# Mutating a helical minibinder against Celeribacter CsbD

This site on the general stress protein CsbD from Celeribacter posed a problem of mixed chemistry. An exposed phenylalanine lay among acidic and basic side chains, so a binder had to cover a nonpolar ring while accommodating charges of both signs. All structures and binding effects described here were predicted by computation, and none was measured experimentally.

Target sequence: MRWSSIEDKWFRFKSKAKQEWGALSDAQLDEIAGDRDRLEREIAATYGKTPDEVRFDVSSWKERVAVA

Starting binder: SVADALESVEDYKFMVPFLTRRLEAAIAAGDERKSRTTRSKLISTKRLFAANRKIFRRLARQAIANGQGTPELYEALAEH

A model of the two together, with the target as the first chain:
């Protein structure tokens, strides 16, 4: 699954992102608007992770949500 | 799609060295459980990288044969 597909359907993927990163608020997820860089920055800031750790986590998540 | 395959190749390419460093750190820390789980993930990630690289190359060659080659696709195929 391409990230552009996630971005285009952010309303649907927003709830899956909330399940994965429960500390992100609904307002934060709305402001992210499916932008991968914004998502990664908000995760890094909220969870105190390095950029590389977050890129790994987001890459892993993308593969898991790439269902059918 | 060739774009989906390329994106997967790039994601796995990033993940392999990250997992390698994580494994090395777990071994150095003597964390046996983390070493075992990280090693398992690294092995499967390397397999997925190789598998998706093969898929990407096949789809890219098909696209070129069908007259759908682009400079970006030729560059990606040469890199992977």
């Amino acid at each position: 699954m391409r990230w552009s597909s996630i971005e285009d359907k952010w309303f649907r993927f927003k709830s899956k992102a909330k399940q994965e990163w429960g500390a992100l608020s609904d307002a934060q997820l709305d402001e992210i608007a499916g932008d991968r860089d914004r998502l990664e920055r908000e995760i890094a800031a909220t969870y105190g992770k390095t950029p590389d750790e977050v890129r790994f986590d987001v890459s892993s998540w993308k593969e898991r949500v790439a269902v059918a | 799609s060739v774009a989906d395959a390329l994106e997967s190749v790039e994601d796995y390419k990033f993940m392999v060295p990250f997992l390698t460093r994580r494994l090395e750190a777990a071994i150095a820390a003597g964390d046996e459980r983390k070493s075992r789980t990280t090693r398992s993930k690294l092995i499967s990630t390397k397999r997925l990288f190789a598998a998706n690289r093969k898929i990407f190359r096949r789809l890219a060659r098909q696209a070129i044969a069908n007259g759908q080659g682009t400079p970006e696709l030729y560059e990606a195929l040469a890199e992977h």

The starting design, which served as the first reference, met the target through its first helix. Binder D4 and E7 lay against the target's N-terminus, E7 and D11 formed salt bridges with target K62, and D11 also paired with target R36. Farther along, binder Y12 hydrogen-bonded to target E63, while binder F14, M15, F18 and L19 gathered around target F56. Each variant was made from the reference, meaning the best design so far, and compared with it.

## E7I+E10L+L19I

For binding to the target, E7I+E10L+L19I was predicted to be very harmful. Binder E7 had paired with target K62 and hydrogen-bonded to the backbone of target W3, neither of which an isoleucine side chain can do. Binder E10 had only grazed target R55, and L19 had rested on target F56. The variant had no reliable bound structure, so the loss of E7's polar contacts was only a plausible cause.

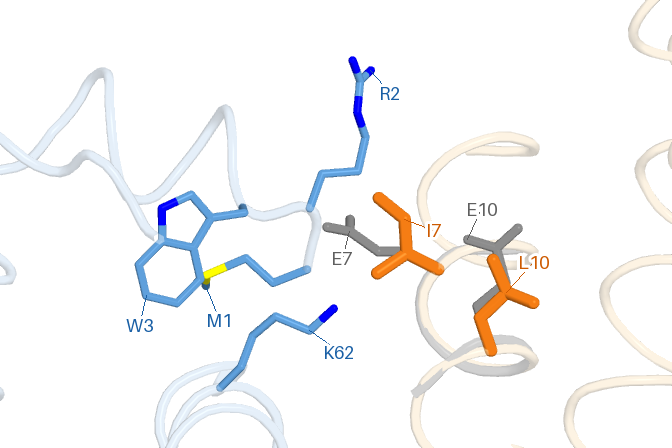
E7I and E10L, overlaid on the reference pose near target M1, R2, W3 and K62, with old side chains gray, new ones orange and target residues blue. Throughout, dashed lines are the polar contacts of just the one model drawn; the text counts only contacts that most of the models share.

## D4K+F18L

Our calculations indicated that D4K+F18L strongly disfavored complex formation. Binder D4 had contacted target M1 and R2, while F18 had covered target D52, E53 and F56. No dependable pose emerged. Lysine may have been repelled by target R2, and leucine may have been too small to replace the ring.

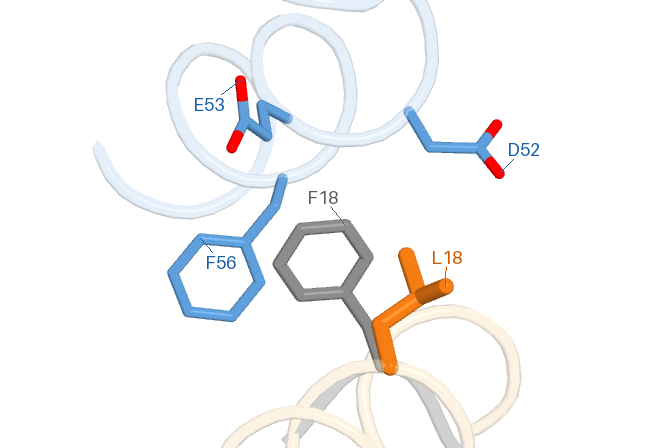
F18L, overlaid on the reference pose near target D52, E53 and F56.

## N52Q+E75Q

All told, the N52Q+E75Q variant was predicted to bind the target more strongly. Binder positions 52 and 75, in the second and third helices, made no lasting target contact before or after mutation. Elsewhere, binder Y12 lost its hydrogen bond to target E63, so the contacts did not explain the gain. This variant became the reference.

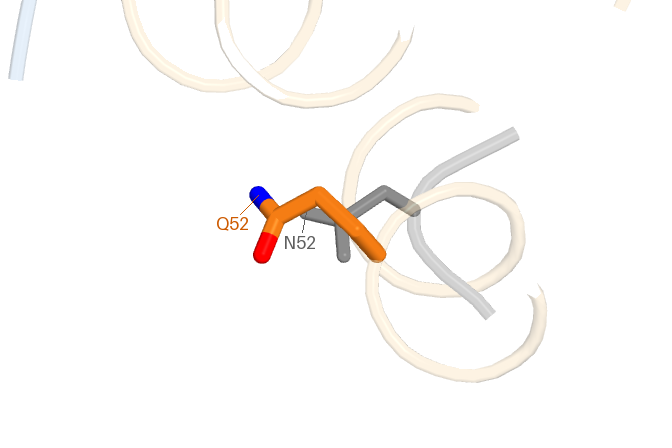
N52Q, with no target residue close enough to be drawn.

## D11E+F14V

For modelled binding, D11E+F14V was highly detrimental. Binder D11 had paired with target R36 and K62, and F14 had lain across target D52, R55 and F56. The variant could not be placed with confidence. Because glutamate kept the charge, suspicion fell more on valine, which is much smaller than phenylalanine and less suited to a helix.

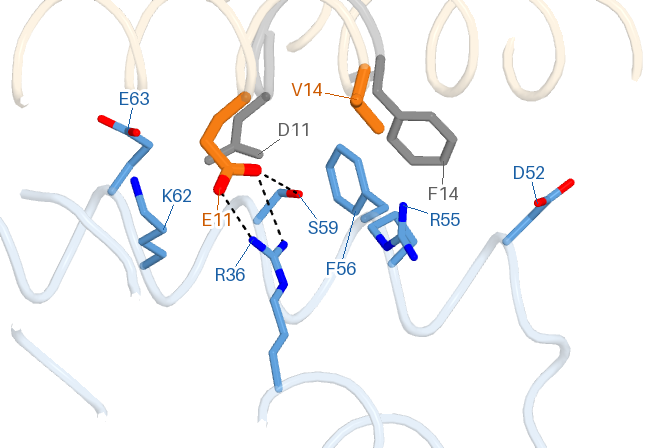
D11E and F14V near target R36, D52, R55, F56 and K62.

## D11T+Y12W

Our calculations indicated that D11T+Y12W weighed heavily against complex formation. Threonine removed the charge with which binder D11 had engaged target R36 and K62, and tryptophan enlarged the ring that had leaned on target E63. Either lost attraction or crowding could have explained why no convincing complex appeared.

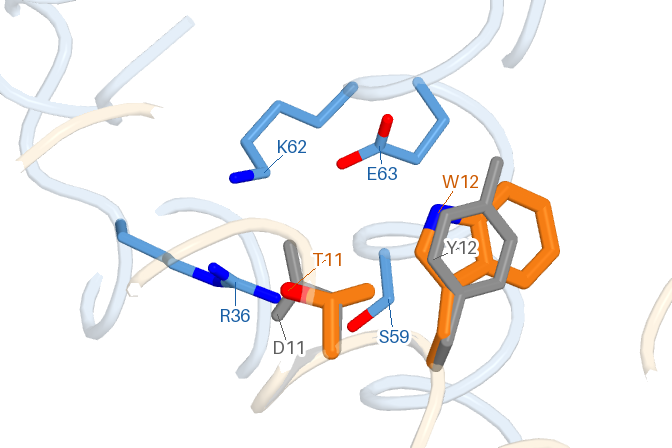
D11T and Y12W, overlaid on the reference pose near target R36, S59, K62 and E63.

## S8L+Y12Q+M15G

Overall, the S8L+Y12Q+M15G variant was expected to bind far more weakly. Binder S8 had hydrogen-bonded to target E63, Y12 had rested against that same glutamate, and M15 had fitted against target F56, S59 and S60. The new pose was uncertain. Leucine lacked serine's hydroxyl, while glycine removed the methionine side chain and may also have loosened the helix.

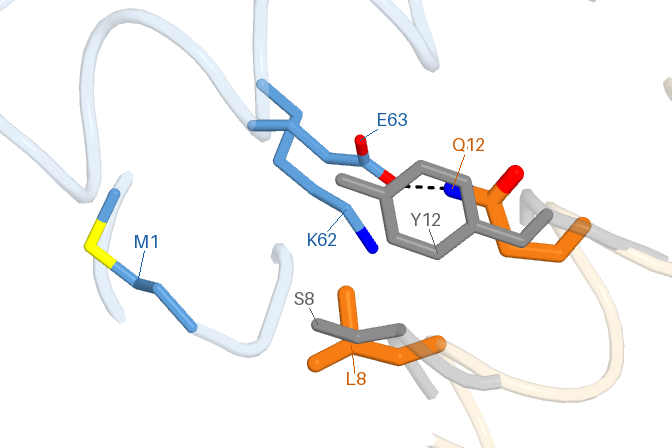
S8L and Y12Q near target M1, K62 and E63.

## S8A+F14L

For binding to the target, S8A+F14L was computed to be severely harmful. Alanine could not keep binder S8's hydrogen bond to target E63, and leucine replaced the flat ring that had met target D52, R55 and F56. Both new residues suit a helix, so the lack of a credible pose more likely reflected lost contacts than a damaged fold.

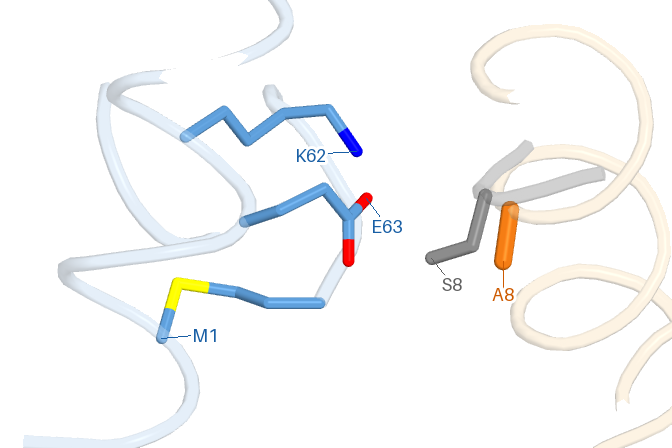
S8A near target M1, K62 and E63.

## D11P+R21H

By our calculations, D11P+R21H greatly disfavored complex formation. Binder R21 had merely brushed target D52, whereas D11 had held salt bridges to target R36 and K62 and a hydrogen bond to target S59. No trustworthy pose was found. Proline seemed the likelier cause, since it removes the acid and interrupts a helix's backbone hydrogen bonding.

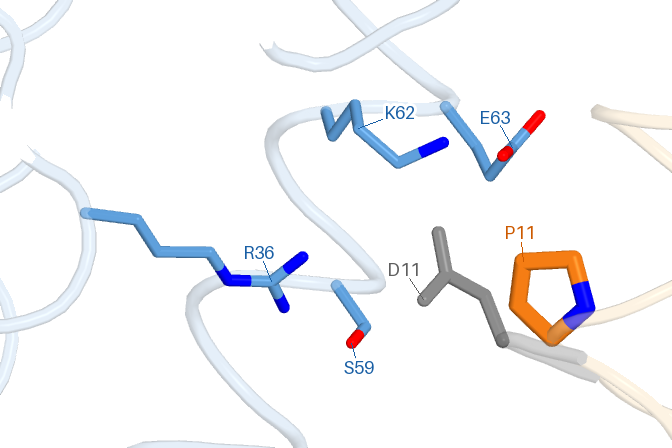
D11P near target R36, S59, K62 and E63.

## Y12N+F14E

All told, the Y12N+F14E variant was predicted to bind much more weakly. It gave up the binder rings that had touched target E63 and the patch of target D52, R55 and F56, and its placement was unresolved. Glutamate at position 14 might in principle have paired with target R55, but it probably suited neither the acidic D52 nor the nonpolar F56.

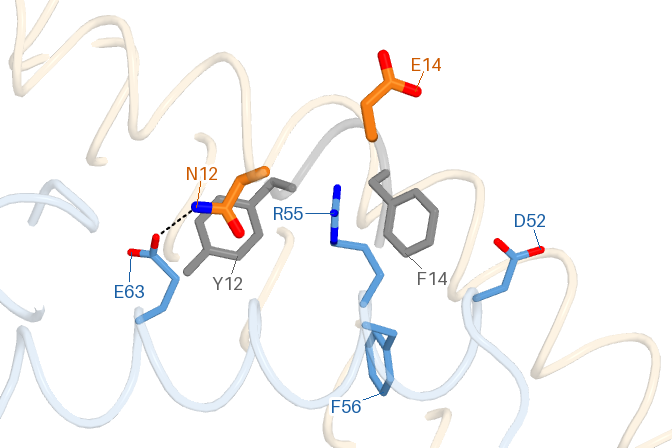
F14E and Y12N near target D52, R55, F56 and E63.

## D11K+F14Q

For predicted binding, D11K+F14Q was very damaging. Lysine reversed the binder charge facing target R36 and K62, presumably turning attraction into repulsion. Glutamine put a polar amide where binder F14 had helped cover target F56. The variant yielded no reliable complex.

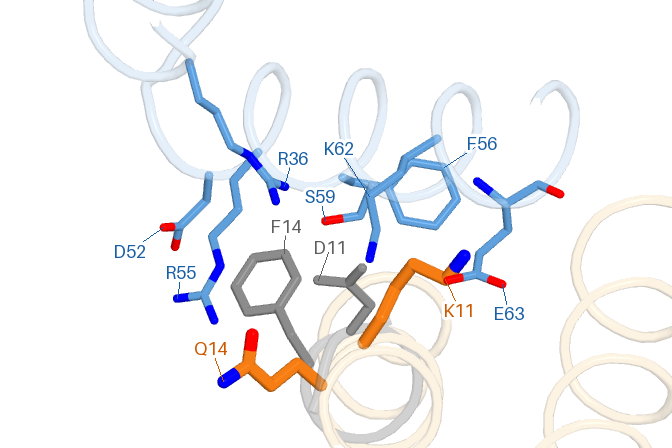
D11K and F14Q, overlaid on the reference pose near target R36, D52, R55, F56 and K62.

## D11E+F49H

Our calculations indicated that D11E+F49H strongly favored complex formation. Binder E11 kept the salt bridges to target R36 and K62 and the hydrogen bond to target S59. It also packed against target K62 and E63, and the close approach of like charges between binder D11 and target E63 disappeared. Binder E7 gained packing against target K62, while position 49 in the second helix had no stable target contact as either residue.

Glutamate's extra methylene plausibly let the acid reach the basic residues while avoiding the charge of target E63, although F49H could also have contributed. The result added to the suspicion of valine in D11E+F14V. Both D11E and F49H were carried into the reference.

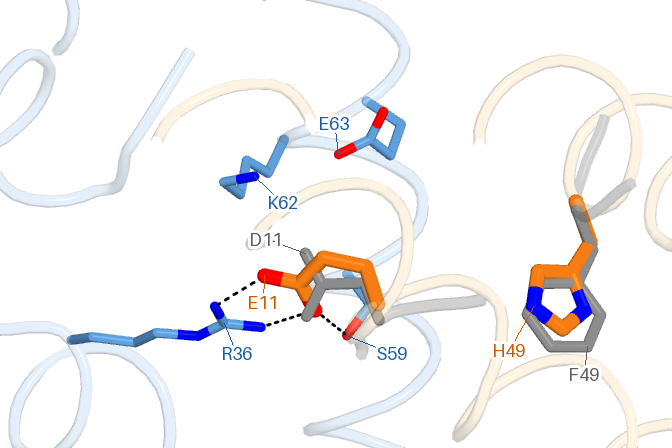
D11E and F49H, with target R36, S59, K62 and E63.

## S8L+R21K

Taken together, S8L+R21K gave a variant modelled to bind far more weakly. Binder L8 lost the hydrogen bond to target E63, and K21 lost arginine's glancing contact with target D52. Binder D4 also lost its packing against target M1 and its hydrogen bond to the target R2 backbone, and E7 stopped packing against target K62. A new salt bridge from binder K41 to target E63 apparently did not offset this loosening at the start of the helix.

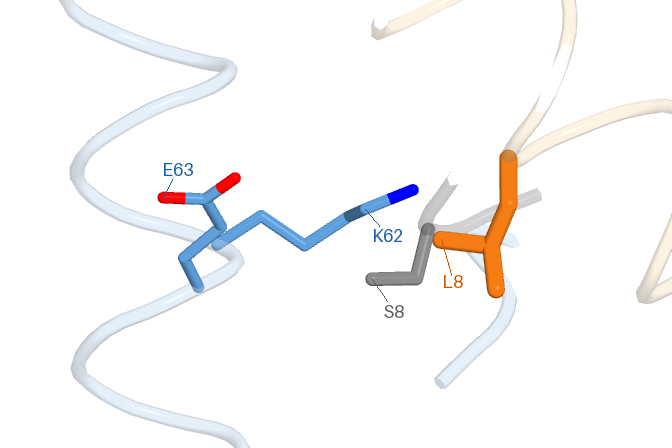
S8L near target K62 and E63.

## E7F+E11W+F14Y

For binding to the target, E7F+E11W+F14Y was predicted to be highly unfavorable. Bulky aromatics replaced the binder acids that had paired with target K62 and, in E11's case, target R36. Tyrosine added a hydroxyl to the ring beside target F56. No pose was credible, and the lost charges could have masked any effect of tyrosine.

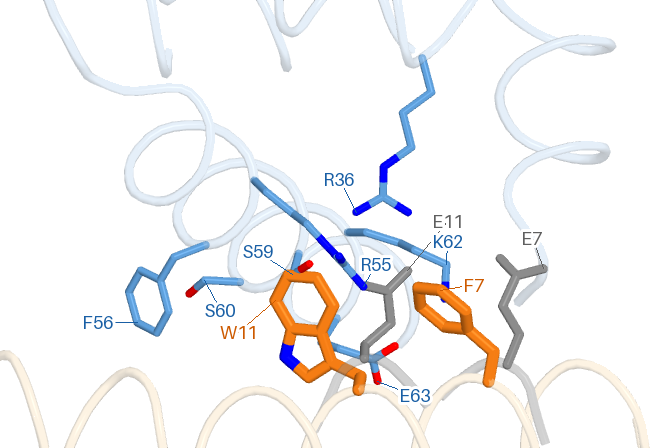
E11W and E7F, overlaid on the reference pose near target R36, S59, K62 and E63.

## F14E+M15F

Our calculations indicated that F14E+M15F sharply disfavored complex formation. Binder F14 and M15 had both pressed against target F56, with M15 also reaching target S59 and S60. The bound structure became uncertain. A charge at position 14 was probably costly to bury, and a rigid ring may not have fitted where flexible methionine had.

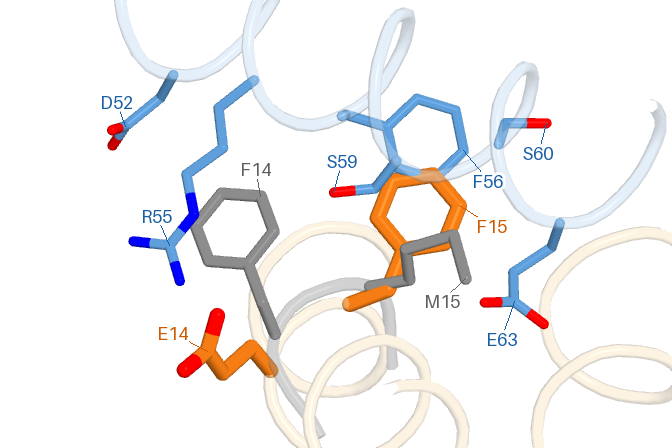
M15F and F14E, overlaid on the reference pose near target D52, R55, F56, S59 and S60.

## E11D+F14L

All told, the E11D+F14L variant was expected to bind much more weakly. It restored the shorter binder acid, which had earlier sat close to the like charge of target E63, and removed the ring covering target D52, R55 and F56. Earlier references had held a defined pose with D11, so the absence of one here pointed toward leucine.

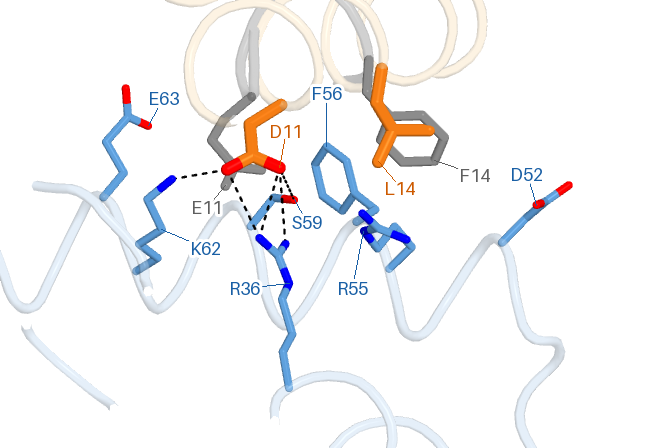
E11D and F14L near target R36, D52, R55, F56, K62 and E63.

## E7D+F18L

For computed binding, E7D+F18L was very harmful. Aspartate kept binder E7's charge but may have been too short to reach both target K62 and the target W3 backbone. Leucine offered less surface than binder F18 to target D52, E53 and F56. Although both mutations were chemically conservative, no dependable pose remained.

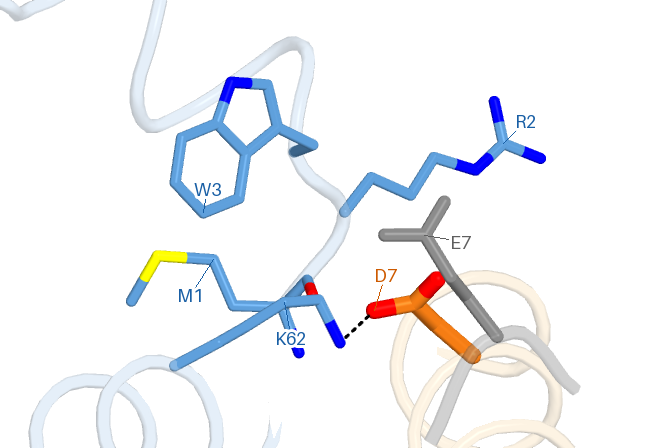
E7D near target M1, R2, W3 and K62.

## K13E+A25S+K41Q

Our calculations indicated that K13E+A25S+K41Q favored complex formation. Binder positions 13 and 25 in the first helix had no persistent target contact before or after, and Q41 in the second helix lost lysine's marginal contact with target F56. The binder became less positive overall, but the contacts offered no clear explanation. All three mutations were kept.

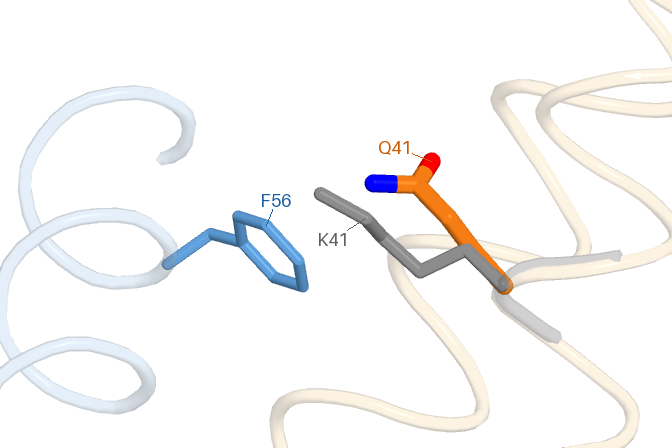
K41Q near target F56.

## A3E+F14Q+L48Q

Overall, the A3E+F14Q+L48Q variant was predicted to bind far more weakly. Binder A3 had touched target R2, F14 had covered target D52, R55 and F56, and L48 had made no regular target contact. The variant could not be placed reliably. Losing the ring was a likely cause, though a polar residue at position 48 might also have disturbed the binder's fold.

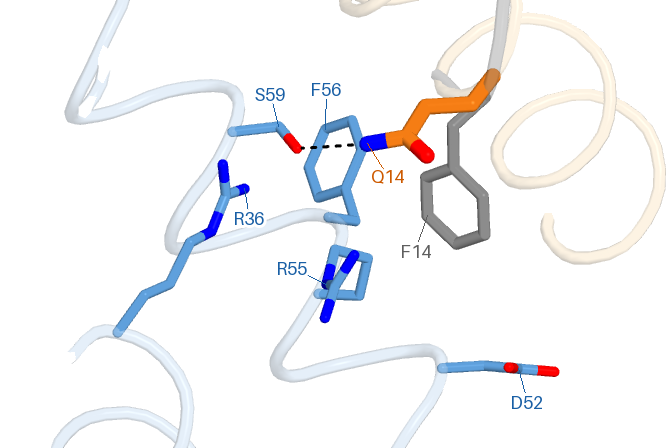
F14Q near target R36, D52, R55, F56 and S59.

## The final design

The best design carried D11E+K13E+A25S+K41Q+F49H+N52Q+E75Q. It was predicted to bind far better than the starting design, with a confidently modelled interface. Of its mutated residues, only E11 made lasting contact with the target.

Final binder: SVADALESVEEYEFMVPFLTRRLESAIAAGDERKSRTTRSQLISTKRLHAAQRKIFRRLARQAIANGQGTPELYQALAEH

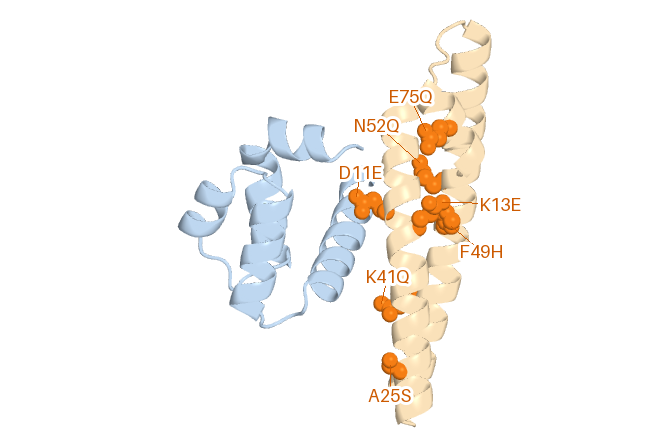
The final complex, with the target pale blue, the binder pale orange and the side chains that differ from the start shown as orange spheres.

## What the target wanted from a binder

The predictions favored a helix with an acidic stretch followed by a nonpolar one. Every variant combined mutations, so the preferences at single positions remained inferences.

In the acidic stretch, they favored binder D4 beside target R2, E7 reaching target K62 and the W3 backbone, and an acid at position 11, preferably glutamate, between target R36 and K62. Length appeared to matter along with charge. Target E63 was served by a hydrogen bond from the small binder S8 and by packing from Y12.

In the nonpolar stretch, they favored phenylalanines at binder positions 14 and 18, a flexible methionine at 15 and a leucine at 19, all surrounding target F56. No variant with a smaller aliphatic or a polar residue in place of either ring retained a reliable pose.

The predictions argued against removing or reversing the interface acids, shortening E7 or E11, replacing S8 with a nonpolar residue, shrinking the rings, or putting proline or glycine into the contact helix. Every predicted gain preserved the chemistry of this face and included mutations away from it.